# Side-chain swaps in a minibinder for a tetratricopeptide repeat protein

The target was a tetratricopeptide repeat protein from Streptomyces globisporus.

Target sequence: NTLHSLGDYEEARRMKEDVLARRRRILGEEHPHTLQSCQSLANTLHSLGDYEEARRMKEDVLARRRRILGEEHPETILTMHSLAATLYEIRDPQALELVREAYRRCRRVLGEKHPDTATVAKSLSVALKAMGRTYEAQQLSGKKPQKTKRRSGRKRR

Starting binder sequence: MSRTRRKYLEKVRFALEFFGPFAQDPDALALLEKVRDALEAGSERFSEAEIRAALLRFHDSLP

This is the structural model for those sequences.
Amino acid sequence: NTLHSLGDYEEARRMKEDVLARRRRILGEEHPHTLQSCQSLANTLHSLGDYEEARRMKEDVLARRRRILGEEHPETILTMHSLAATLYEIRDPQALELVREAYRRCRRVLGEKHPDTATVAKSLSVALKAMGRTYEAQQLSGKKPQKTKRRSGRKRR
Amino acid sequence: MSRTRRKYLEKVRFALEFFGPFAQDPDALALLEKVRDALEAGSERFSEAEIRAALLRFHDSLP
Repeated sequence: NTLHSLGDYEEARRMKEDVLARRRRILGEEHPHTLQSCQSLANTLHSLGDYEEARRMKEDVLARRRRILGEEHPETILTMHSLAATLYEIRDPQALELVREAYRRCRRVLGEKHPDTATVAKSLSVALKAMGRTYEAQQLSGKKPQKTKRRSGRKRR
Repeated sequence: MSRTRRKYLEKVRFALEFFGPFAQDPDALALLEKVRDALEAGSERFSEAEIRAALLRFHDSLP
């Protein structure tokens, strides 16, 4: 909890770019360590506000992980989730579909009660609320509505 | 609160809600939570540069 300045993050970006370039050259574009470096750099780019570059890198990682590991591999699902966050920042409507896909696949592979499925469900709920679909978001939380809402949720004294 | 700080609060809230369960650096997570709490209270405890740094550290720690 000691990161202090934006300059430290620009240096981290440059170091990650160097690592990625070396891994591409030595290990190849689709080596797991190369893909991890792509993802790591994309996360840093996202946090620096370079959303379009982060998007492009995450899309490439996702495409490769889907092909290499399969659609339902945990790393593929995490990449879907990560890309959706970047798409949300640039207001791309595909963000919702990607989180929904990640949730569906988590539920199928791990089951509805698995902690990772619950985590992705929460992320889907957040995305749905951001898109103005609050009722659908509430259904995903797994909580029963309180009784105050037969027709309207604002009843009270 | 200024418009800029309100935009940061929205970004901080989204990051915590969307990515918090995947955070792999508990200190980065705790720092961002403190930033959220301060912004919600209207405190100017954290400068804009510190808010950005907390966001960057948090996102850098994600898988």

All structures and binding outcomes described here were predicted by computation, and none was measured in an assay.

## 1. F to K at position 18

The first candidate swapped F to K at position 18, in the binder's first helix. The phenylalanine had packed against target H81, A85, V99 and S123, with backbone hydrogen bonds to H81 and S123.

The candidate was predicted to bind far worse than the starting design, which remained the parent sequence. It could not be placed reliably on the target. A flexible, charged lysine was probably a poor substitute for a ring in this partly nonpolar site.

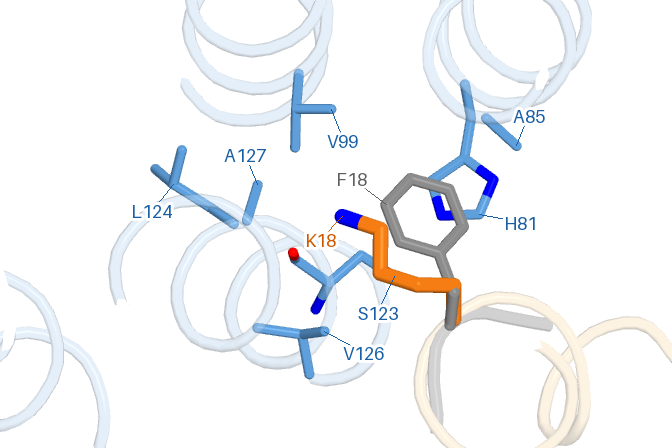
F to K at position 18, laid onto the parent's pose near target H81, A85, V99 and S123, with the old side chain gray, the new one orange and target residues blue. Dashes in these pictures mark polar contacts in a single prediction; the discussion ignores those that don't recur across predictions.

## 2. R to A at position 57

In the binder's third helix, R to A at position 57 removed a long side chain that had only grazed target N1 and Y9.

The prediction was essentially unchanged, and the swap was not kept. Alanine made no lasting contact, which suggested that the arginine had contributed little.

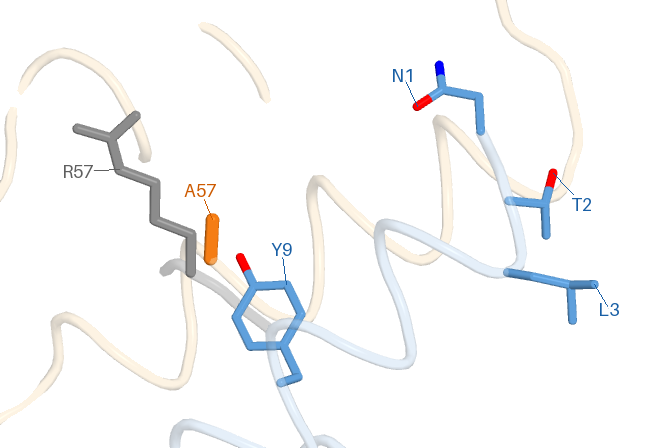
R to A at position 57, near target N1 and Y9.

## 3. P to G at position 21

This candidate carried P to G at position 21, in the first helix, where the proline had rested against target T119.

It came out far ahead in the prediction and became the parent sequence. Glycine hardly reached target T119, but binder F22 gained packing against target D116 and V120, and binder F18 gained target A84 while losing V99. Binder L56 stopped packing on target S47. Proline restricts the backbone, so glycine's freedom may have let the nearby rings settle more favorably.

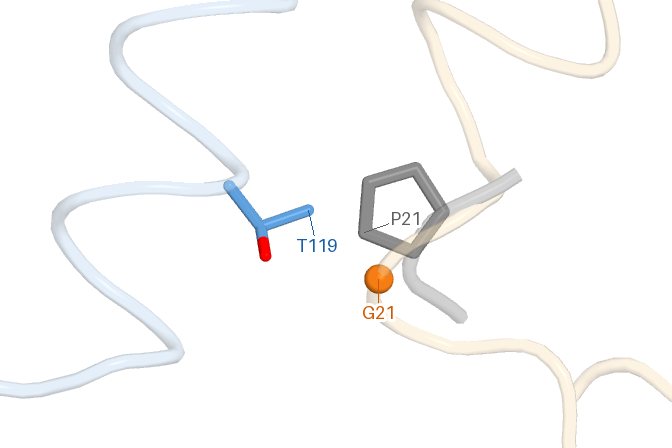
P to G at position 21, beside target T119.

## 4. F to Q at position 19 and E to R at position 33

Two swaps came together: F to Q at position 19 and E to R at position 33. The phenylalanine, in the first helix, had lain against target H81, S82 and A85. The glutamate, in the second, had no stable target contact.

Predicted binding was far better, and both swaps passed into the parent sequence. Binder Q19 packed only on target A85, and R33 remained uninvolved. Binder F18 added target V99 and V126, binder H59 formed a hydrogen bond to target S47, and binder E17 lost its packing on target V126. A slimmer neighbor may have let F18 seat more fully, but neither swap was tested alone, so neither could take the credit.

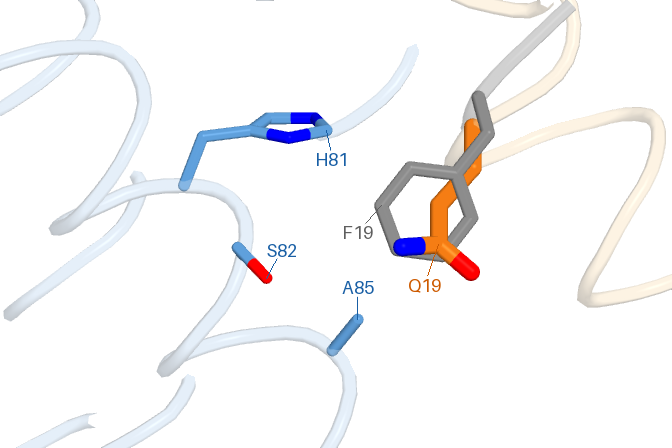
F to Q at position 19, with target H81, S82 and A85.

## 5. F to L at position 14 and L to E at position 56

The swaps were F to L at position 14 and L to E at position 56. From the first helix, the phenylalanine had covered target A85, Y88, E89 and V126. From the third, the leucine had packed on target Y9 and T44, with a backbone hydrogen bond to S47.

This pair fell far behind in the prediction and was dropped. Binder L14 retained only target Y88 and E89, while binder E56 merely brushed target Y9 and S47. Hydrogen bonds from binder L55 and H59 to target S47 also disappeared. Nonpolar packing had thinned at both sites, and either loss could have been responsible.

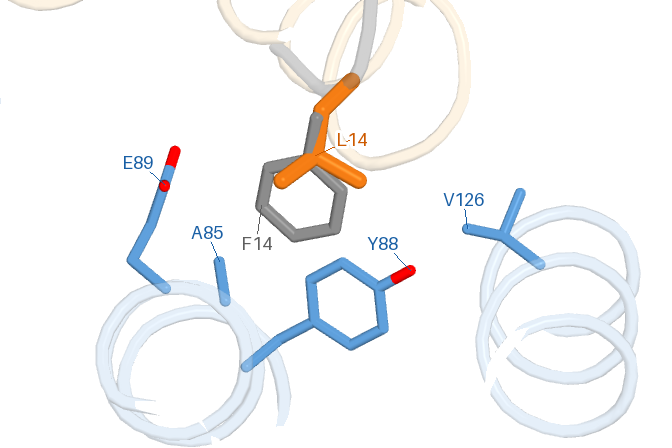
F to L at position 14, among target A85, Y88, E89 and V126.

## 6. Q to L at position 19 and R to F at position 52

Q to L at position 19 was combined with R to F at position 52, in the third helix. The glutamine had touched target A85, and the arginine target Y9.

The candidate was predicted to bind worse, so the parent sequence stood. Binder L19 still met target A85, and binder F52 spread across target Y9, S47 and L48, while binder L55 and H59 lost their hydrogen bonds to target S47. The ring may have nudged the third helix, or position 19 may have preferred a polar residue.

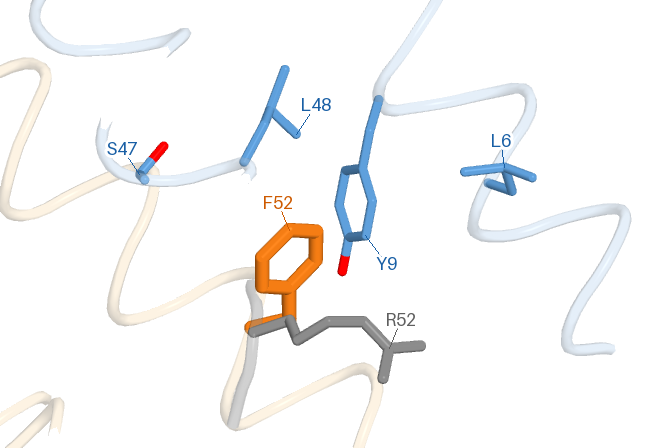
R to F at position 52, near target Y9, S47 and L48.

## 7. Q to Y at position 19 and D to F at position 60

Here Q to Y at position 19 accompanied D to F at position 60. The glutamine had packed on target A85. The aspartate, in the third helix, had formed a salt bridge with target K16 and a hydrogen bond to T44.

The prediction put this candidate far behind, and neither swap was retained. No dependable bound arrangement emerged. Phenylalanine can make neither of the aspartate's polar interactions, a plausible cause, although returning a bulky ring to position 19 may also have hurt.

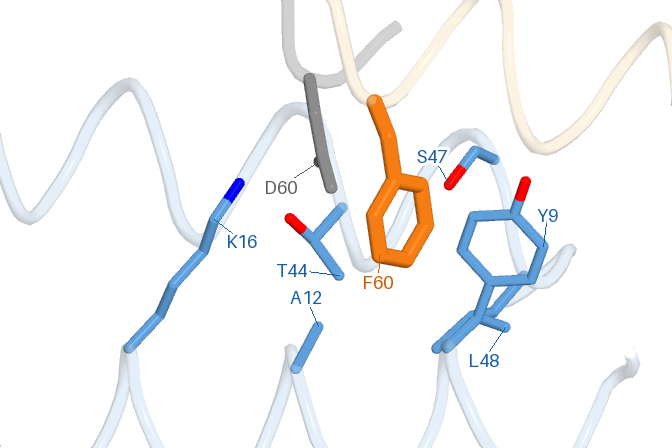
D to F at position 60, with target K16 and T44.

## 8. K to R at position 11 and L to N at position 55

This candidate joined K to R at position 11, in the first helix, with L to N at position 55, in the third. The lysine had hydrogen-bonded to target Y51, and the leucine's backbone to target S47.

It came out about level in the prediction and was not adopted. Arginine preserved the bond to target Y51, and asparagine bonded to the backbone of target S47. Binder L56 and H59 lost their hydrogen bonds to that serine, and binder A53 its packing on target Y9. These contacts appeared replaceable or of modest value.

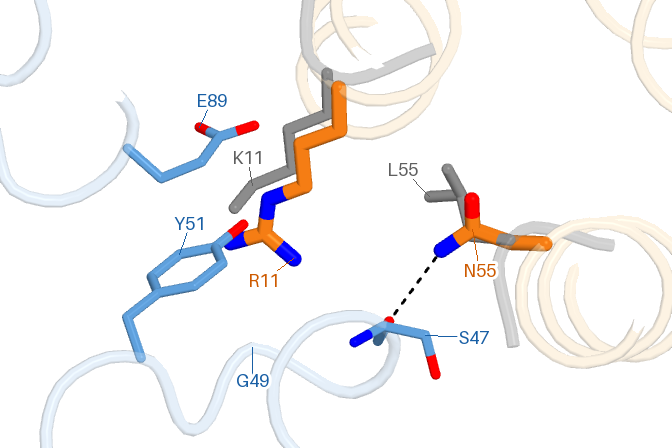
K to R at position 11 and L to N at position 55, with target S47, Y51 and E89.

## 9. F to H at position 18

The swap F to H at position 18 altered a residue that by now packed against target H81, A84, A85, V99, S123 and V126, with backbone hydrogen bonds to H81 and S123.

Binding was predicted to be far worse, and the phenylalanine stayed. As with lysine, the binder found no convincing position on the target. Histidine is aromatic but smaller and more polar, so the site seemed to need hydrophobic bulk as well as a flat shape.

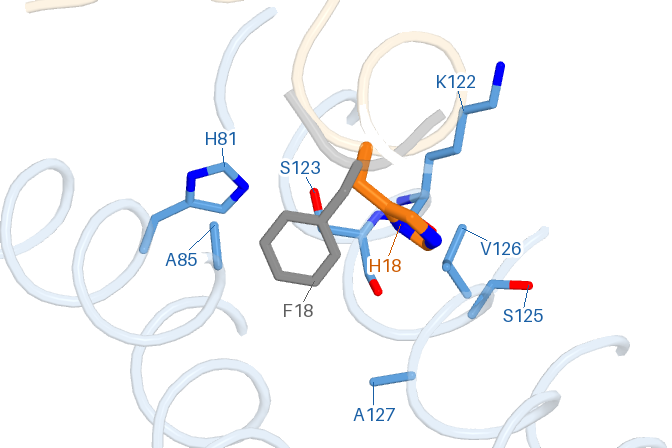
F to H at position 18, laid onto the parent's pose near target H81, A85, S123 and V126.

## 10. E to K at position 50

E to K at position 50 reversed a charge in the third helix, where the glutamate had made glancing contact with target T2.

The prediction scarcely moved, and the parent sequence was kept. Lysine found no regular partner on the target, so charge probably mattered little at this edge of the interface.

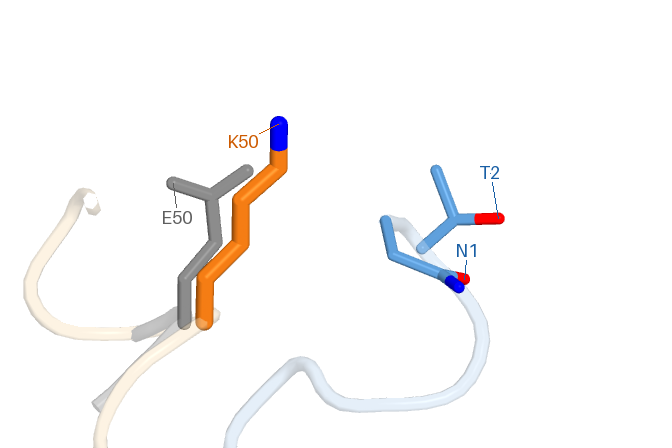
E to K at position 50, near target N1 and T2.

## 11. G to I at position 21 and F to P at position 22

Adjacent residues of the first helix changed: G to I at position 21 and F to P at position 22. The glycine had skimmed target T119, while the phenylalanine had nestled among target L78, H81, D116, T119 and V120.

The candidate finished far behind in the prediction and was discarded. Its placement was too uncertain to assign contacts. Likely causes were the loss of the ring and the backbone constraints of proline and branched isoleucine, which this pairing could not separate.

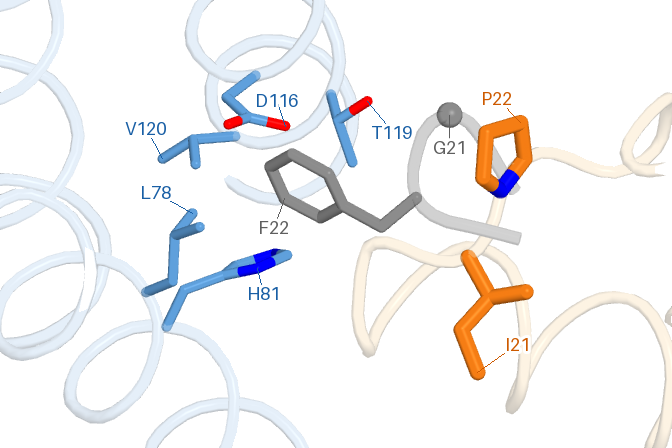
G to I at position 21 and F to P at position 22, with target L78, H81, D116, T119 and V120.

## 12. E to D at position 17 and L to I at position 55

E to D at position 17, in the first helix, was paired with L to I at position 55. The glutamate had lightly touched target K122 and V126, and the leucine had made a backbone hydrogen bond to target S47.

Predicted binding stayed about the same, and neither swap went forward. Binder D17 formed a salt bridge with target K122, and binder I55 packed on target S47. Binder L56 and H59 again lost their hydrogen bonds to that serine, and binder A53 its packing on target Y9. Gains may have offset losses, or the salt bridge may have been worth little, as is common near solvent.

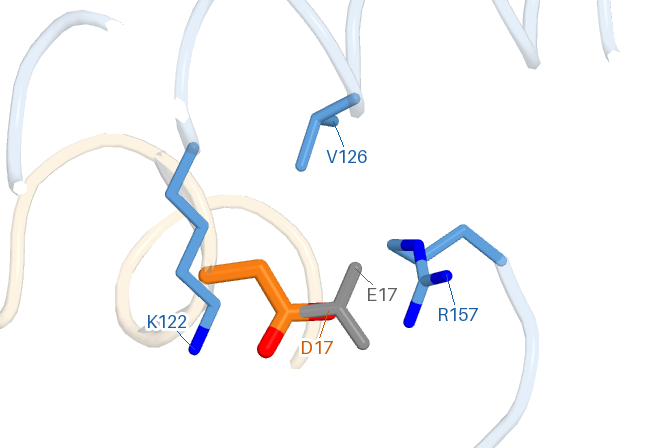
E to D at position 17, near target K122 and V126.

## 13. G to N at position 21 and R to V at position 52

The next candidate carried G to N at position 21 and R to V at position 52. The glycine had only just reached target T119, and the arginine had leaned on target Y9.

It was predicted to bind worse and was set aside. Asparagine packed on target T119, and valine still met Y9. However, binder D60 lost its hydrogen bond to target T44, and target S47 lost both its backbone bond with binder L56 and its packing with binder H59. Either a side chain at position 21 or a looser third helix could have explained the decline.

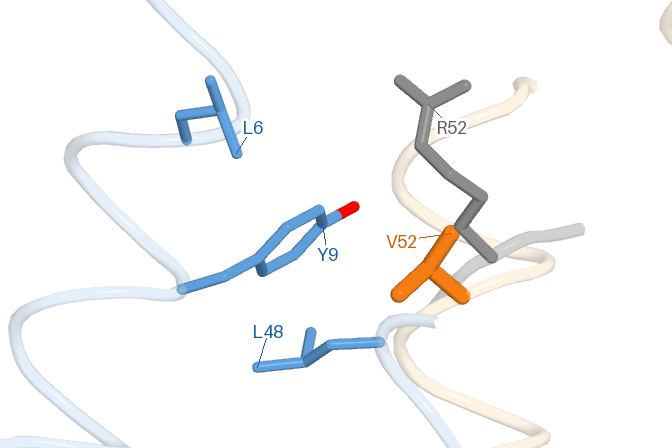
R to V at position 52, with target L6, Y9 and L48.

## 14. L to F at position 62

In the binder's terminal loop, L to F at position 62 enlarged a residue whose backbone had hydrogen-bonded to target N43.

This single swap left the candidate far behind in the prediction, and leucine was retained. Phenylalanine made only faint contact with target N43, and binder A53 no longer packed on target Y9. The ring may have displaced the loop, though these small contact changes did not fully explain so large a drop.

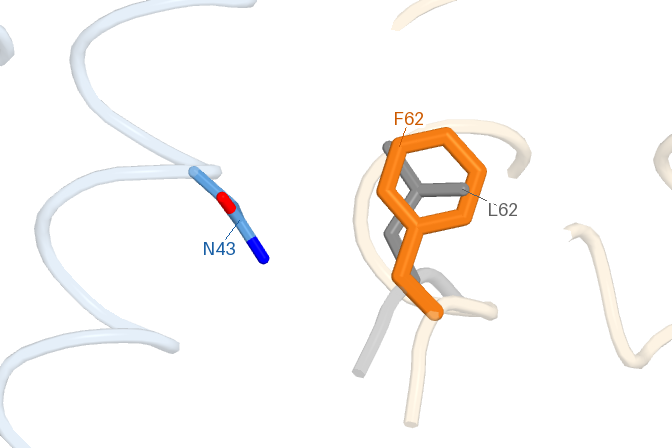
L to F at position 62, beside target N43.

## 15. F to E at position 22 and E to T at position 50

F to E at position 22 came with E to T at position 50. The ring had contacted target L78, H81, D116, T119 and V120, whereas the glutamate had grazed target T2.

Predicted binding was worse, and the parent sequence stood. Binder E22 packed on and hydrogen-bonded to target H81 but gave up the rest of the patch, and binder T50 made no persistent contact. Binder A53 lost its packing on target Y9, and binder L62 its bond to target N43. Because position 50 had tolerated lysine, the missing ring was the likelier cause.

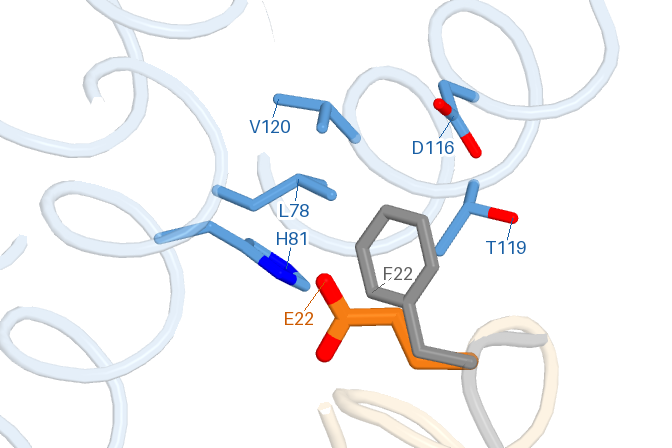
F to E at position 22, among target L78, H81, D116, T119 and V120.

## 16. A to P at position 53

A to P at position 53 changed a third-helix residue that had packed on target Y9 and made a backbone hydrogen bond to it.

Candidate and parent were roughly even in the prediction, and the swap was not taken up. Proline kept the packing, but neither it nor binder A49 retained a backbone bond to target Y9. Those bonds were apparently dispensable.

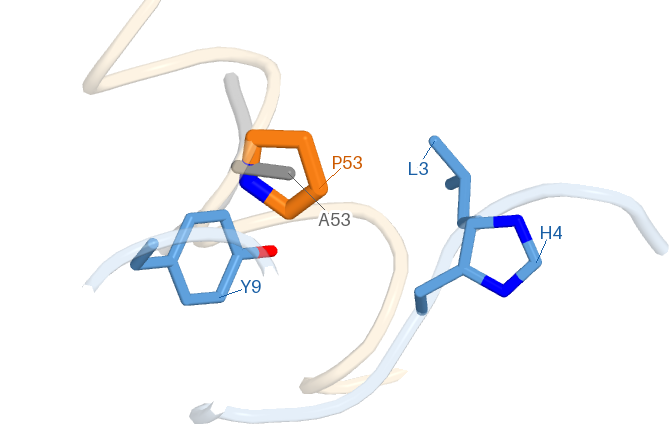
A to P at position 53, near target L3, H4 and Y9.

## The resulting design

The best design overall was candidate 4, predicted to bind far better than the start and with a confidently modelled interface. It carried F to Q at position 19, P to G at position 21 and E to R at position 33.

Final binder sequence: MSRTRRKYLEKVRFALEFQGGFAQDPDALALLRKVRDALEAGSERFSEAEIRAALLRFHDSLP

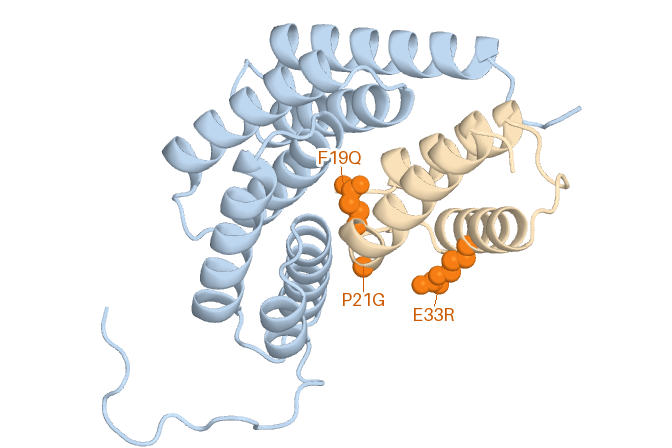
The whole final complex, with the target pale blue, the binder pale orange and the side chains that differ from the start shown as orange spheres.

## What the target wanted from a binder

The predictions favored large nonpolar rings on the binder's first helix. F18 lay against target H81, A84, A85, V99, S123 and V126, and accepted neither lysine nor histidine. Binder F22 covered the patch around target L78, T119 and V120, and binder F14 the patch around target Y88, although the evidence for these two came from paired swaps. Beside the rings, the predictions favored glycine at position 21 and, less certainly, glutamine over a hydrophobic or aromatic residue at position 19.

Toward the binder's other end, they favored leucine at position 56 against target Y9 and T44, and aspartate at position 60 facing target K16 and T44, again on paired evidence. At position 62, by target N43, leucine was strongly preferred to phenylalanine. Binder positions 11, 17, 50, 53, 55 and 57 each tolerated a swap without predicted gain.

The changes to avoid, according to the predictions, were putting charged or polar residues at the nonpolar anchors, restoring a side chain at position 21, and introducing rings at positions 60 or 62. An extra salt bridge or broader packing at the margins did not by itself signal better predicted binding.